Mutating a minibinder against Staphylococcus aureus SarX

The target is the HTH-type transcriptional regulator SarX from Staphylococcus aureus.

Target sequence: MNTEKLETLLGFYKQYKALSEYIDKKYKLSLNDLAVLDLTMKHCKDEKVLMQSFLKTAMDELDLSRTKLLVSIRRLIEKERLSKVRSSKDERKIYIYLNNDDISKFNALFEDVEQFLNI

Starting binder sequence: MKKSKAEKEFSLTARVLLPKAVKRFFERLAKGEDKEELERIADILVQAIEAVENGDSAEVFKLLKKI

Structure prediction before any mutation:
Amino acid sequence: MNTEKLETLLGFYKQYKALSEYIDKKYKLSLNDLAVLDLTMKHCKDEKVLMQSFLKTAMDELDLSRTKLLVSIRRLIEKERLSKVRSSKDERKIYIYLNNDDISKFNALFEDVEQFLNI
Amino acid sequence: MKKSKAEKEFSLTARVLLPKAVKRFFERLAKGEDKEELERIADILVQAIEAVENGDSAEVFKLLKKI
Repeated sequence: MNTEKLETLLGFYKQYKALSEYIDKKYKLSLNDLAVLDLTMKHCKDEKVLMQSFLKTAMDELDLSRTKLLVSIRRLIEKERLSKVRSSKDERKIYIYLNNDDISKFNALFEDVEQFLNI
Repeated sequence: MKKSKAEKEFSLTARVLLPKAVKRFFERLAKGEDKEELERIADILVQAIEAVENGDSAEVFKLLKKI
């Protein structure tokens, strides 16, 4: 195994650990929560999306279990970074979406991560 | 020196998924798993790091699927 490759991989991993610690201290969020939020910006920004549909997409794209995703989604809703609404027509249907405040908070978080990573 | 990438997109998802794959690589390496397979994976991960630093998130996702 090439030492240069190992040094590159290790340096990148250390940056990840540093970011994880920073986000945990400042926002009380995990890096998985950031990935889930990023996905909501892609799929839920312009329209509400059925929770079950989002979960299928997120399980595939993030390689996370349904249980871990539900924990993340609940935490994000509790912290007012993601919104949900129950269907008036069918109470079994839950939609997720981003209101203006959610989007504003994401943009601030995104900028902070960009600054932390010096990009 | 950190590369700056202005003409490509930045992705939080790619910035989360790639380090997780690197962590798994080191865990498998420490367990003494198949060295030929781990060499293949290391090559992919180095390419993915270059891609993420250039803002090519689509390339990162393609590369990670090969692991």

Every structure here is a prediction, and every outcome is inferred from those structures, with nothing measured.

The first variant makes Lys8Arg and Ser11Ala in the binder. Lys8, in the N-terminal loop, has no steady partner, while Ser11, at the start of helix 1, hydrogen-bonds to target Asp38. The modelled interface improves, and both mutations are carried forward. Arg8 hydrogen-bonds to target Asn107, both new side chains rest against target Phe110, and Ala11 holds Asp38 through its backbone. The serine hydroxyl therefore seems dispensable, though either mutation could account for the gain.

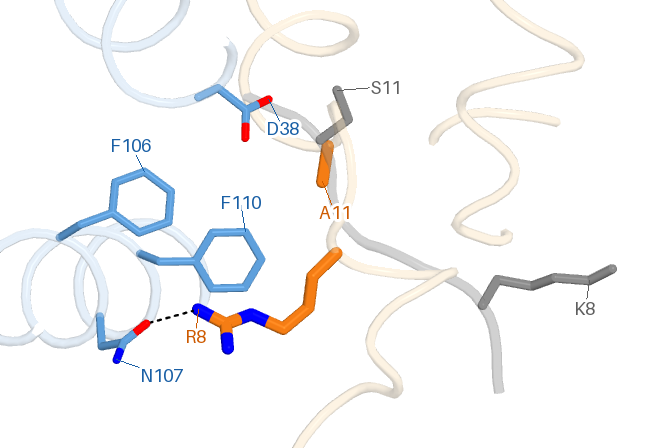
Lys8Arg and Ser11Ala near target Asp38, Asn107 and Phe110, with old side chains gray, new ones orange and target residues blue. Dashes in these pictures mark polar contacts in a single prediction; the description keeps to bonds found in a majority of the models.

Next come Lys3Leu and Lys23Leu. In the best design so far, Lys3 in the loop touches target Phe110 and forms a salt bridge with Glu114, and Lys23 in helix 1 lies against target Tyr13. The predicted effect is strongly negative, and the pair is dropped. Leu23 keeps the tyrosine contact, but Leu3 finds no partner, and binder Glu9 loses its salt bridge to target Lys42. A less securely anchored loop may be part of the cost.

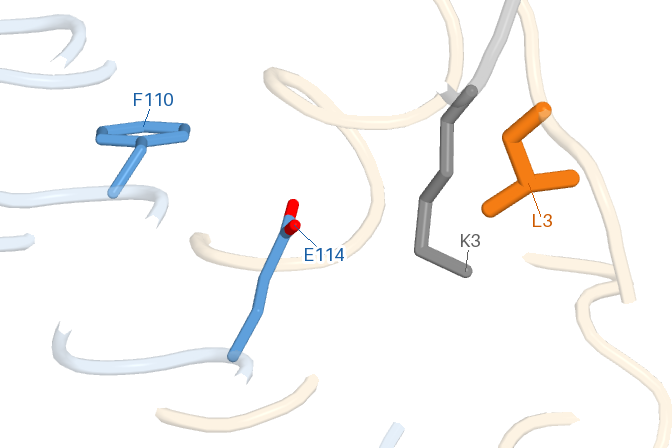
Lys3Leu beside target Phe110 and Glu114.

Val16Leu enlarges a helix 1 residue seated on target Leu31 and Ala35, and Asp43Ser replaces a helix 2 residue that pairs with target Lys5. The modelled interface deteriorates sharply, so neither is kept. Leu16 additionally reaches target Leu34, Ser43 offers a hydrogen bond in place of the salt bridge, and the binder's loop loses contacts with target Phe110 and Glu114. The lost charge could be responsible, or the larger leucine could be shifting the helix.

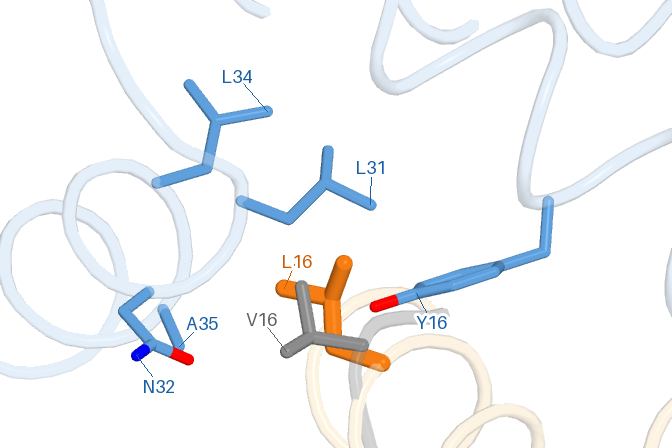
Val16Leu among target Leu31, Leu34 and Ala35.

Further along helix 1, Val22Trp and Phe26Ile change two residues that sit on target Leu9, with Phe26 also covering target Leu10. The predicted effect is large and negative, and the variant is discarded. The binder can no longer be placed reliably, so there are no new contacts to read. Plausibly this surface needs a close match of shapes, which exchanging small for large and large for small would spoil.

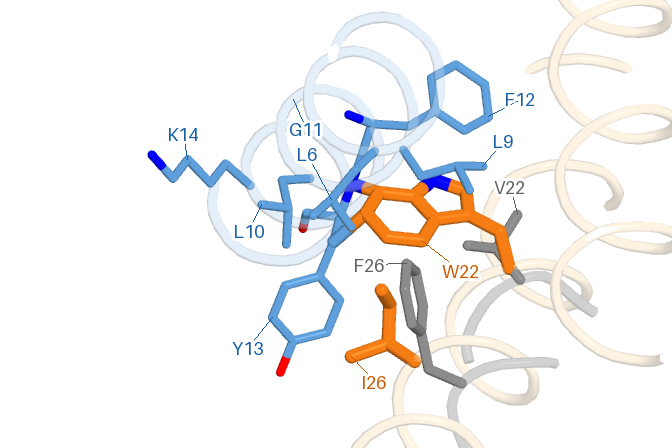
Val22Trp and Phe26Ile with target Leu9, Leu10 and Tyr13.

The following variant combines Leu17Phe, at a helix 1 contact with target Leu62, and Ile49Tyr, where helix 2 meets target Leu9 and Phe12. The modelled interface deteriorates severely, and both are left behind. The binder's position is too uncertain to assign contacts. One or both rings may be too bulky for sites that suit aliphatic side chains.

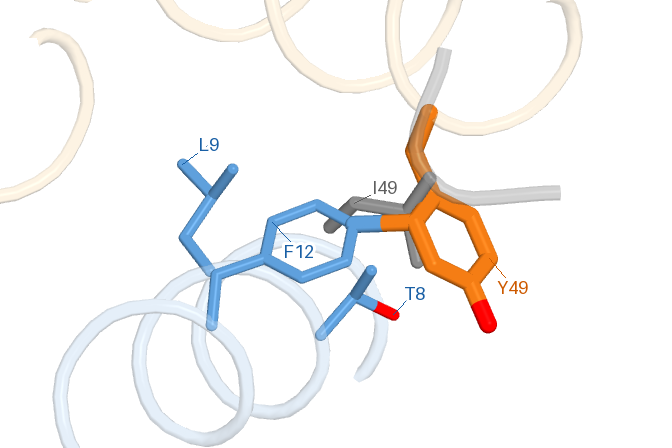
Ile49Tyr with target Thr8, Leu9 and Phe12.

Phe10Ile and Ile49Val both shrink side chains. Phe10, in the loop, currently touches target Leu39 and Lys42, and Ile49 spans target Leu9 and Phe12. Here the predicted effect is negative, and the best design so far stands. Ile10 has no lasting contact, and Val49 reaches only Phe12. Together with the tyrosine variant, this suggests that isoleucine is about the size that position 49 needs, although neither variant tests it alone.

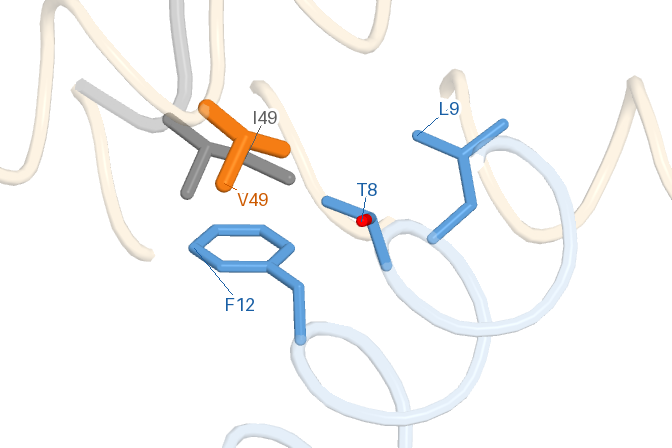
Ile49Val beside target Thr8, Leu9 and Phe12.

Leu12Trp and Lys20Leu both fall in helix 1. Leu12 nestles against target Phe106, Phe110 and Val113 while its backbone bonds to Asp38, and Lys20 hydrogen-bonds to target Asn32. The modelled interface deteriorates greatly, and neither mutation survives. Trp12 keeps the same neighbours and adds target Glu114, but its bond to Asp38 is no longer through the backbone. Leu20 trades the polar contact for one with target Leu31. The indole may crowd the binder's loop, which loses its hold on Glu114.

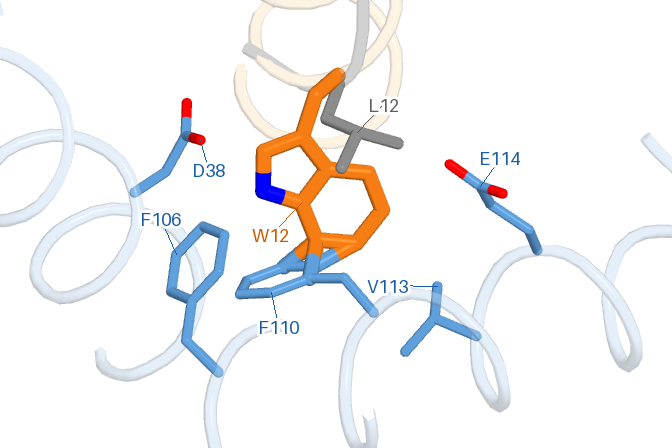
Leu12Trp among target Asp38, Phe106, Phe110 and Val113.

In the middle of helix 1, Arg15Phe replaces a contact with target Leu117, and Pro19Gly removes a ring lying against target Phe12 and Tyr16. The predicted effect is positive, and this becomes the best design so far. Phe15 gathers target Phe12, Tyr16, Leu19 and Leu117 around it, while Gly19 only grazes the surface. The gain comes even though binder Lys3 and Arg8 let go of the target. A nonpolar residue probably suits this hydrophobic patch better than arginine, and removing proline may let the helix settle differently.

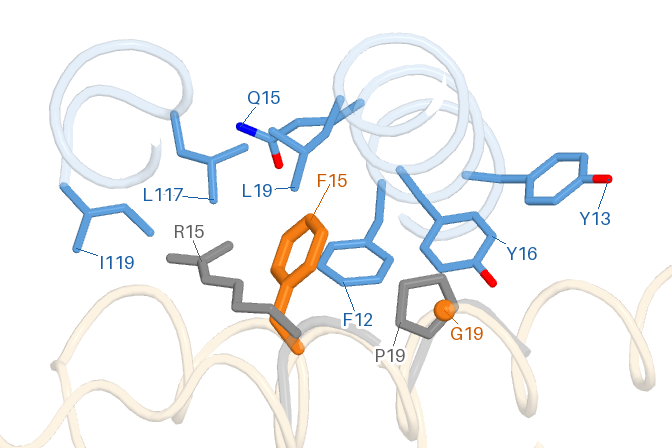
Arg15Phe and Pro19Gly with target Phe12, Tyr16, Leu19 and Leu117.

Arg8Met alters the now unengaged loop arginine, and Leu17Ile alters the helix 1 contact with target Leu62. The modelled interface fares about the same, and the pair is not adopted. Met8 lies against target Phe110 and Glu114, and Ile17 still meets Leu62. Binder Phe10 loses contacts and binder Leu12 loses its backbone bond to target Asp38, so gains and losses may cancel.

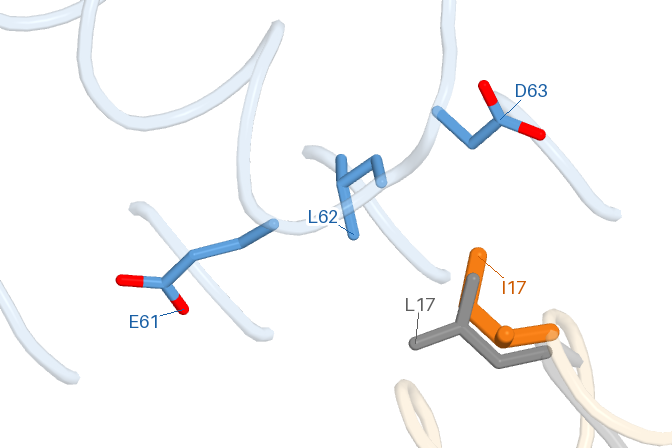
Leu17Ile near target Glu61, Leu62 and Asp63.

Met1Asn, at the binder's N-terminus, and Lys31Arg, late in helix 1, change residues with no steady hold on the target. The predicted effect is neutral, and neither is retained. The new side chains also stay clear of the target, which probably explains the indifference, although binder Arg8 does pick up target Phe110 and Glu114.

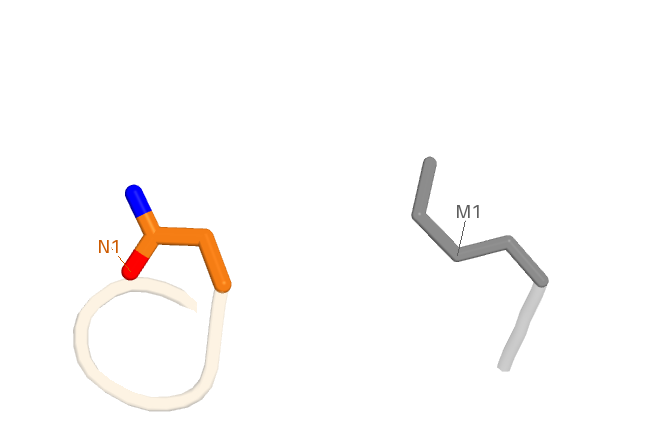
Met1Asn in the binder, with no target residue near enough to draw.

Lys3Leu now appears with Lys23Glu. At this stage Lys3 has no regular partner, and Lys23 still leans on target Tyr13. There is essentially no predicted effect, so both lysines stay. Leu3 remains free, while Glu23 keeps the tyrosine contact, adds a hydrogen bond to it and pairs with target Lys17. Such polar contacts may barely repay the cost of shedding water. Unlike in its earlier variant, Lys3Leu has no salt bridge to break, which may be why it is tolerated.

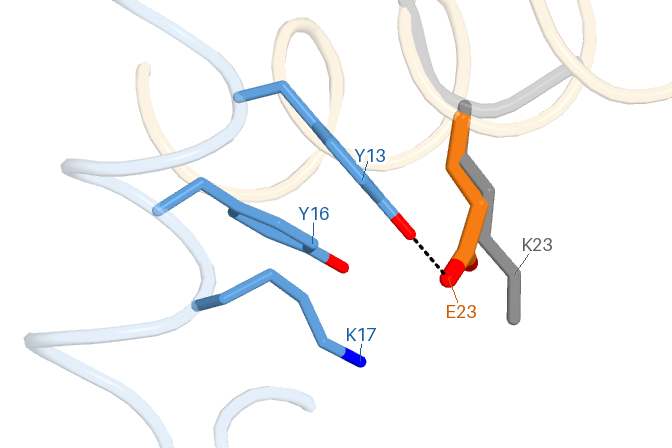
Lys23Glu with target Tyr13, Tyr16 and Lys17.

Gly19Trp and Lys23Val lie a turn apart in helix 1, where the glycine skims target Phe12, Tyr13 and Tyr16 and the lysine touches Tyr13. The modelled interface deteriorates, and the variant is set aside. Trp19 rests on Tyr16 and Val23 on Tyr13, but binder Val22 parts from Tyr13 and binder Val46 from target Leu9. A bulky residue at 19 may prop the neighbouring surfaces apart.

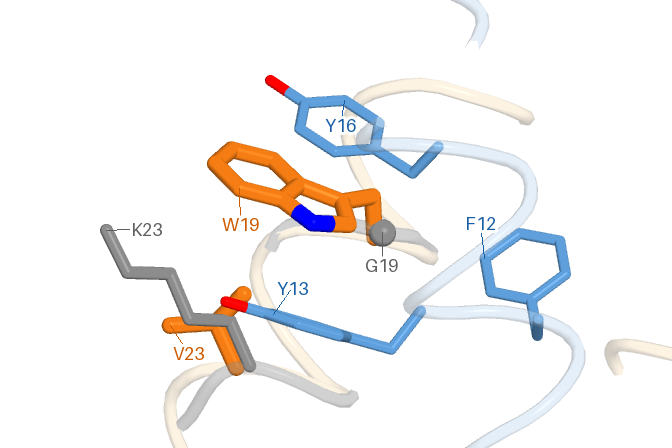
Gly19Trp and Lys23Val against target Phe12, Tyr13 and Tyr16.

Lys5Leu changes a free residue in the binder's loop, and Phe25Trp enlarges a helix 1 ring that covers target Met1, Leu6 and Leu9. The modelled interface holds level, and neither is taken forward. Leu5 finds target Phe110 and Glu111, and Trp25 keeps the partners of the phenylalanine, while binder Glu39 loses target Met1. Position 25 appears to have room for a larger ring without any evident benefit.

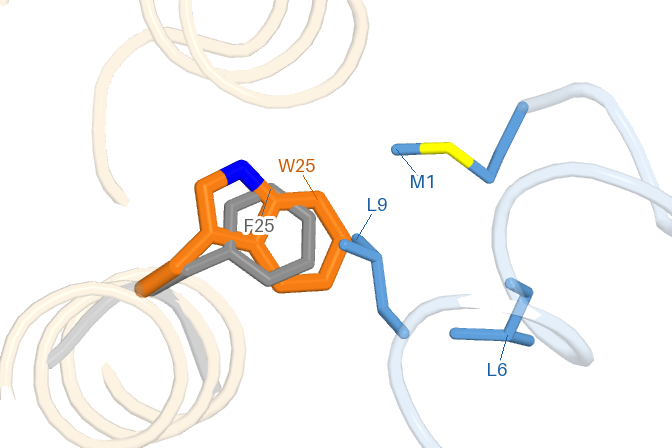
Phe25Trp beside target Met1, Leu6 and Leu9.

Thr13Trp is paired with Phe25Met at that same ring. Thr13, early in helix 1, hydrogen-bonds to target Asp38 and the backbone of Ala35, and touches Leu62. The predicted effect is negligible, leaving the best design so far in place. Trp13 keeps the backbone bond to Asp38 and spreads over target Leu39, Glu61 and Leu62, whereas Met25 reaches only target Leu9. Added surface at 13 may offset the lost hydrogen bonds and the reduced coverage at 25.

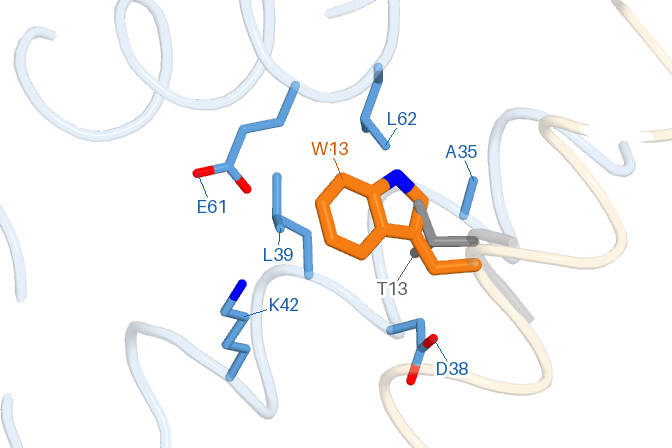
Thr13Trp among target Ala35, Asp38, Leu39, Glu61 and Leu62.

Phe15Tyr adds a hydroxyl to the ring lodged among target Phe12, Tyr16, Leu19 and Leu117, and Ala58Glu changes a helix 3 residue outside the interface. The modelled interface neither improves nor deteriorates appreciably, and the pair is passed over. Tyr15 keeps those neighbours and hydrogen-bonds to target Gln15 and the Tyr16 backbone, while Glu58 touches nothing. The new bonds probably just replace ones made with water.

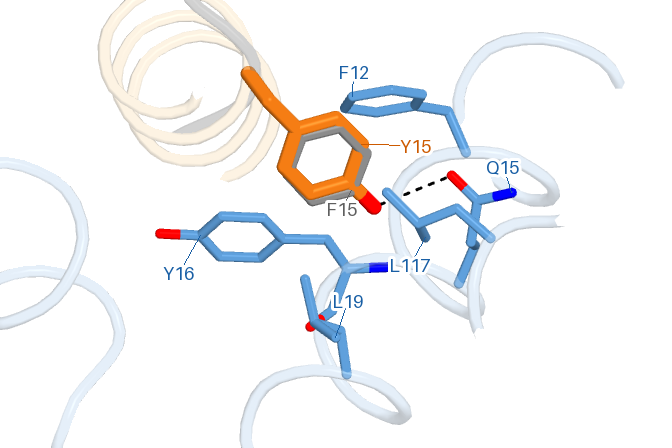
Phe15Tyr with target Phe12, Gln15, Tyr16, Leu19 and Leu117.

Another loop variant joins Lys3Leu to Phe10Gly. Lys3 is unengaged, and Phe10 now lies against target Phe110 and Ile119. The predicted effect is slightly positive, and both mutations enter the best design so far. Leu3 contacts Phe110 and makes a backbone hydrogen bond to target Glu114, Gly10 adds a backbone bond to target Asp38, and binder Arg8 pairs with target Glu111. Glycine's flexibility may let the chain curl around the aspartate. Since Lys3Leu has brought no evident gain in other pairings, the glycine or the combination is the likelier cause.

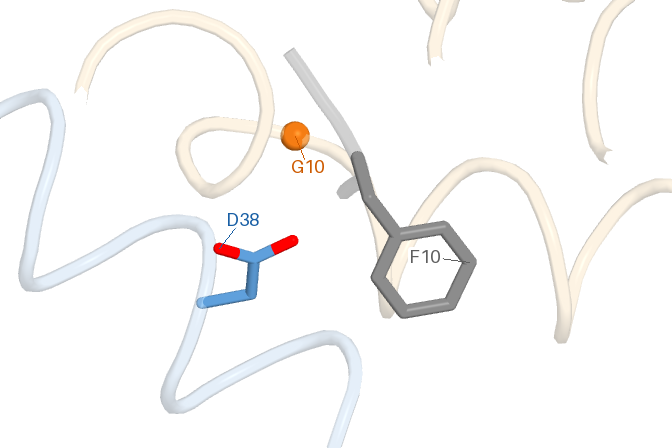
Phe10Gly next to target Asp38.

Arg8Met and Phe15Ile follow. Arg8 touches target Phe110 as well as pairing with Glu111, and Phe15 occupies its patch of target Phe12, Tyr16, Leu19 and Leu117. Overall the predicted effect is about nil, and neither is kept. Met8 retains only Phe110 and Ile15 only Leu117, while the backbone of binder Val16 gains a bond to target Tyr16. The ring's wide reach thus seems less important than it looks, and the earlier gain may owe more to removing Arg15 or Pro19 from the binder.

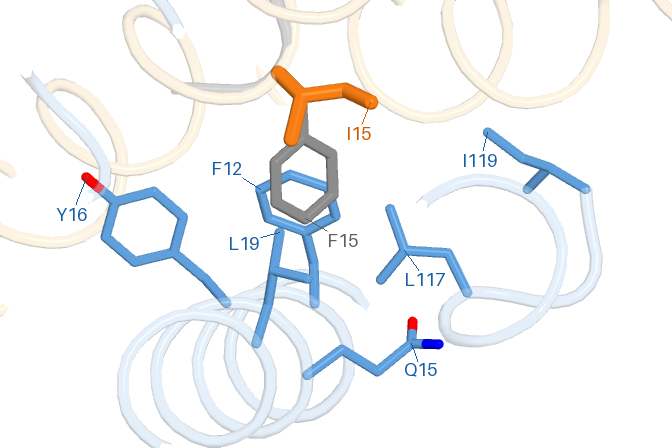
Phe15Ile with target Phe12, Tyr16, Leu19 and Leu117.

Phe15Arg and Gly19Pro put the starting residues in place of the ring in that patch and the glycine that brushes target Phe12 and Tyr16. The modelled interface deteriorates, so Phe15 and Gly19 remain. Arg15 touches target Leu117 and hydrogen-bonds to Gln15, and Pro19 regains Phe12 and Tyr16, but binder Val22 loses target Tyr13. This fits a penalty for charge in the patch, for proline in the helix, or for both, since the two again change together.

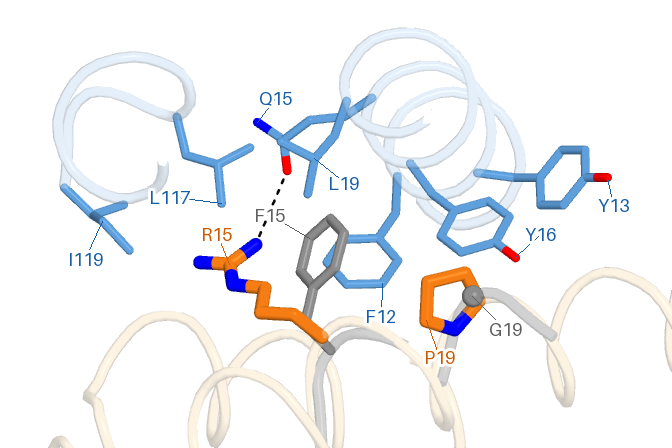
Phe15Arg and Gly19Pro near target Phe12, Gln15, Tyr16 and Leu117.

Leu18Trp and Lys23Trp enlarge helix 1 residues that contact target Phe12 and Tyr13, respectively. The predicted effect is heavily negative, and both are rejected. Each tryptophan keeps the old partner, and Trp23 adds target Tyr16, but binder Phe15 loses Phe12 and the loop loses target Lys42 and Glu114. The added bulk probably disturbs how the helix sits on the target's aromatic residues.

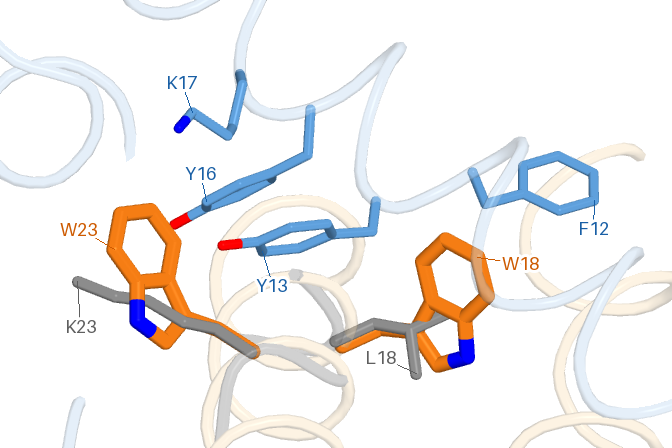
Leu18Trp and Lys23Trp with target Phe12, Tyr13 and Tyr16.

The best design overall carries Lys3Leu, Lys8Arg, Phe10Gly, Ser11Ala, Arg15Phe and Pro19Gly. Its modelled interface is greatly improved over the start and is predicted with confidence.

Final binder sequence: MKLSKAEREGALTAFVLLGKAVKRFFERLAKGEDKEELERIADILVQAIEAVENGDSAEVFKLLKKI

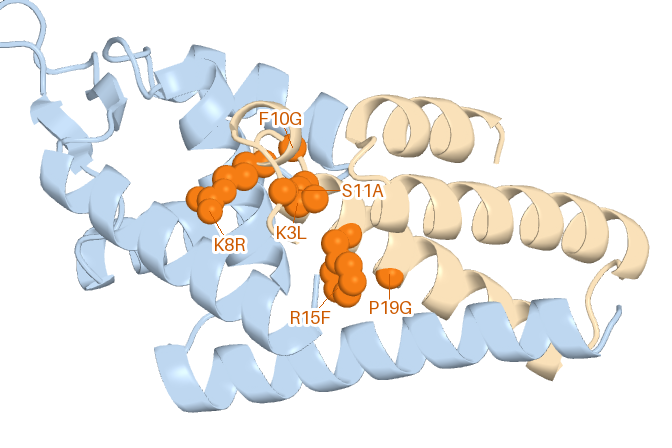
The whole final complex, with SarX pale blue, the binder pale orange and side chains that differ from the start as orange spheres.

The predictions favor a binder that presents the backbone of positions 10 to 13, at the start of helix 1, to target Asp38, with small residues at 10 and 11. Beside this anchor, binder Leu12 fits against target Phe106, Phe110 and Val113, and binder Leu3 and Arg8 help cover Phe110, though the loop's contacts shift readily. Medium aliphatic residues at 16 and 17 meet target Leu31, Ala35 and Leu62. Facing target Phe12, Tyr16 and Leu117, the favored combination is an uncharged, largely hydrophobic residue at 15, whether phenylalanine, tyrosine or isoleucine, with glycine at 19. Binder Val22, Phe25, Phe26 and Ile49 enclose target Leu9, and acidic residues at 39 and 43 pair with target Lys5.

The predictions disfavor arginine at 15 combined with proline at 19, and above all extra bulk in the core of the interface. Variants with larger residues at binder positions 12, 16, 18, 19, 22 or 49 all deteriorate, as do those with a hydrophobic replacement for Lys23, although each carries a second mutation that may share the blame. Positions 13 and 25 appear more forgiving of size, and added hydrogen bonds or salt bridges do not by themselves ensure stronger predicted binding.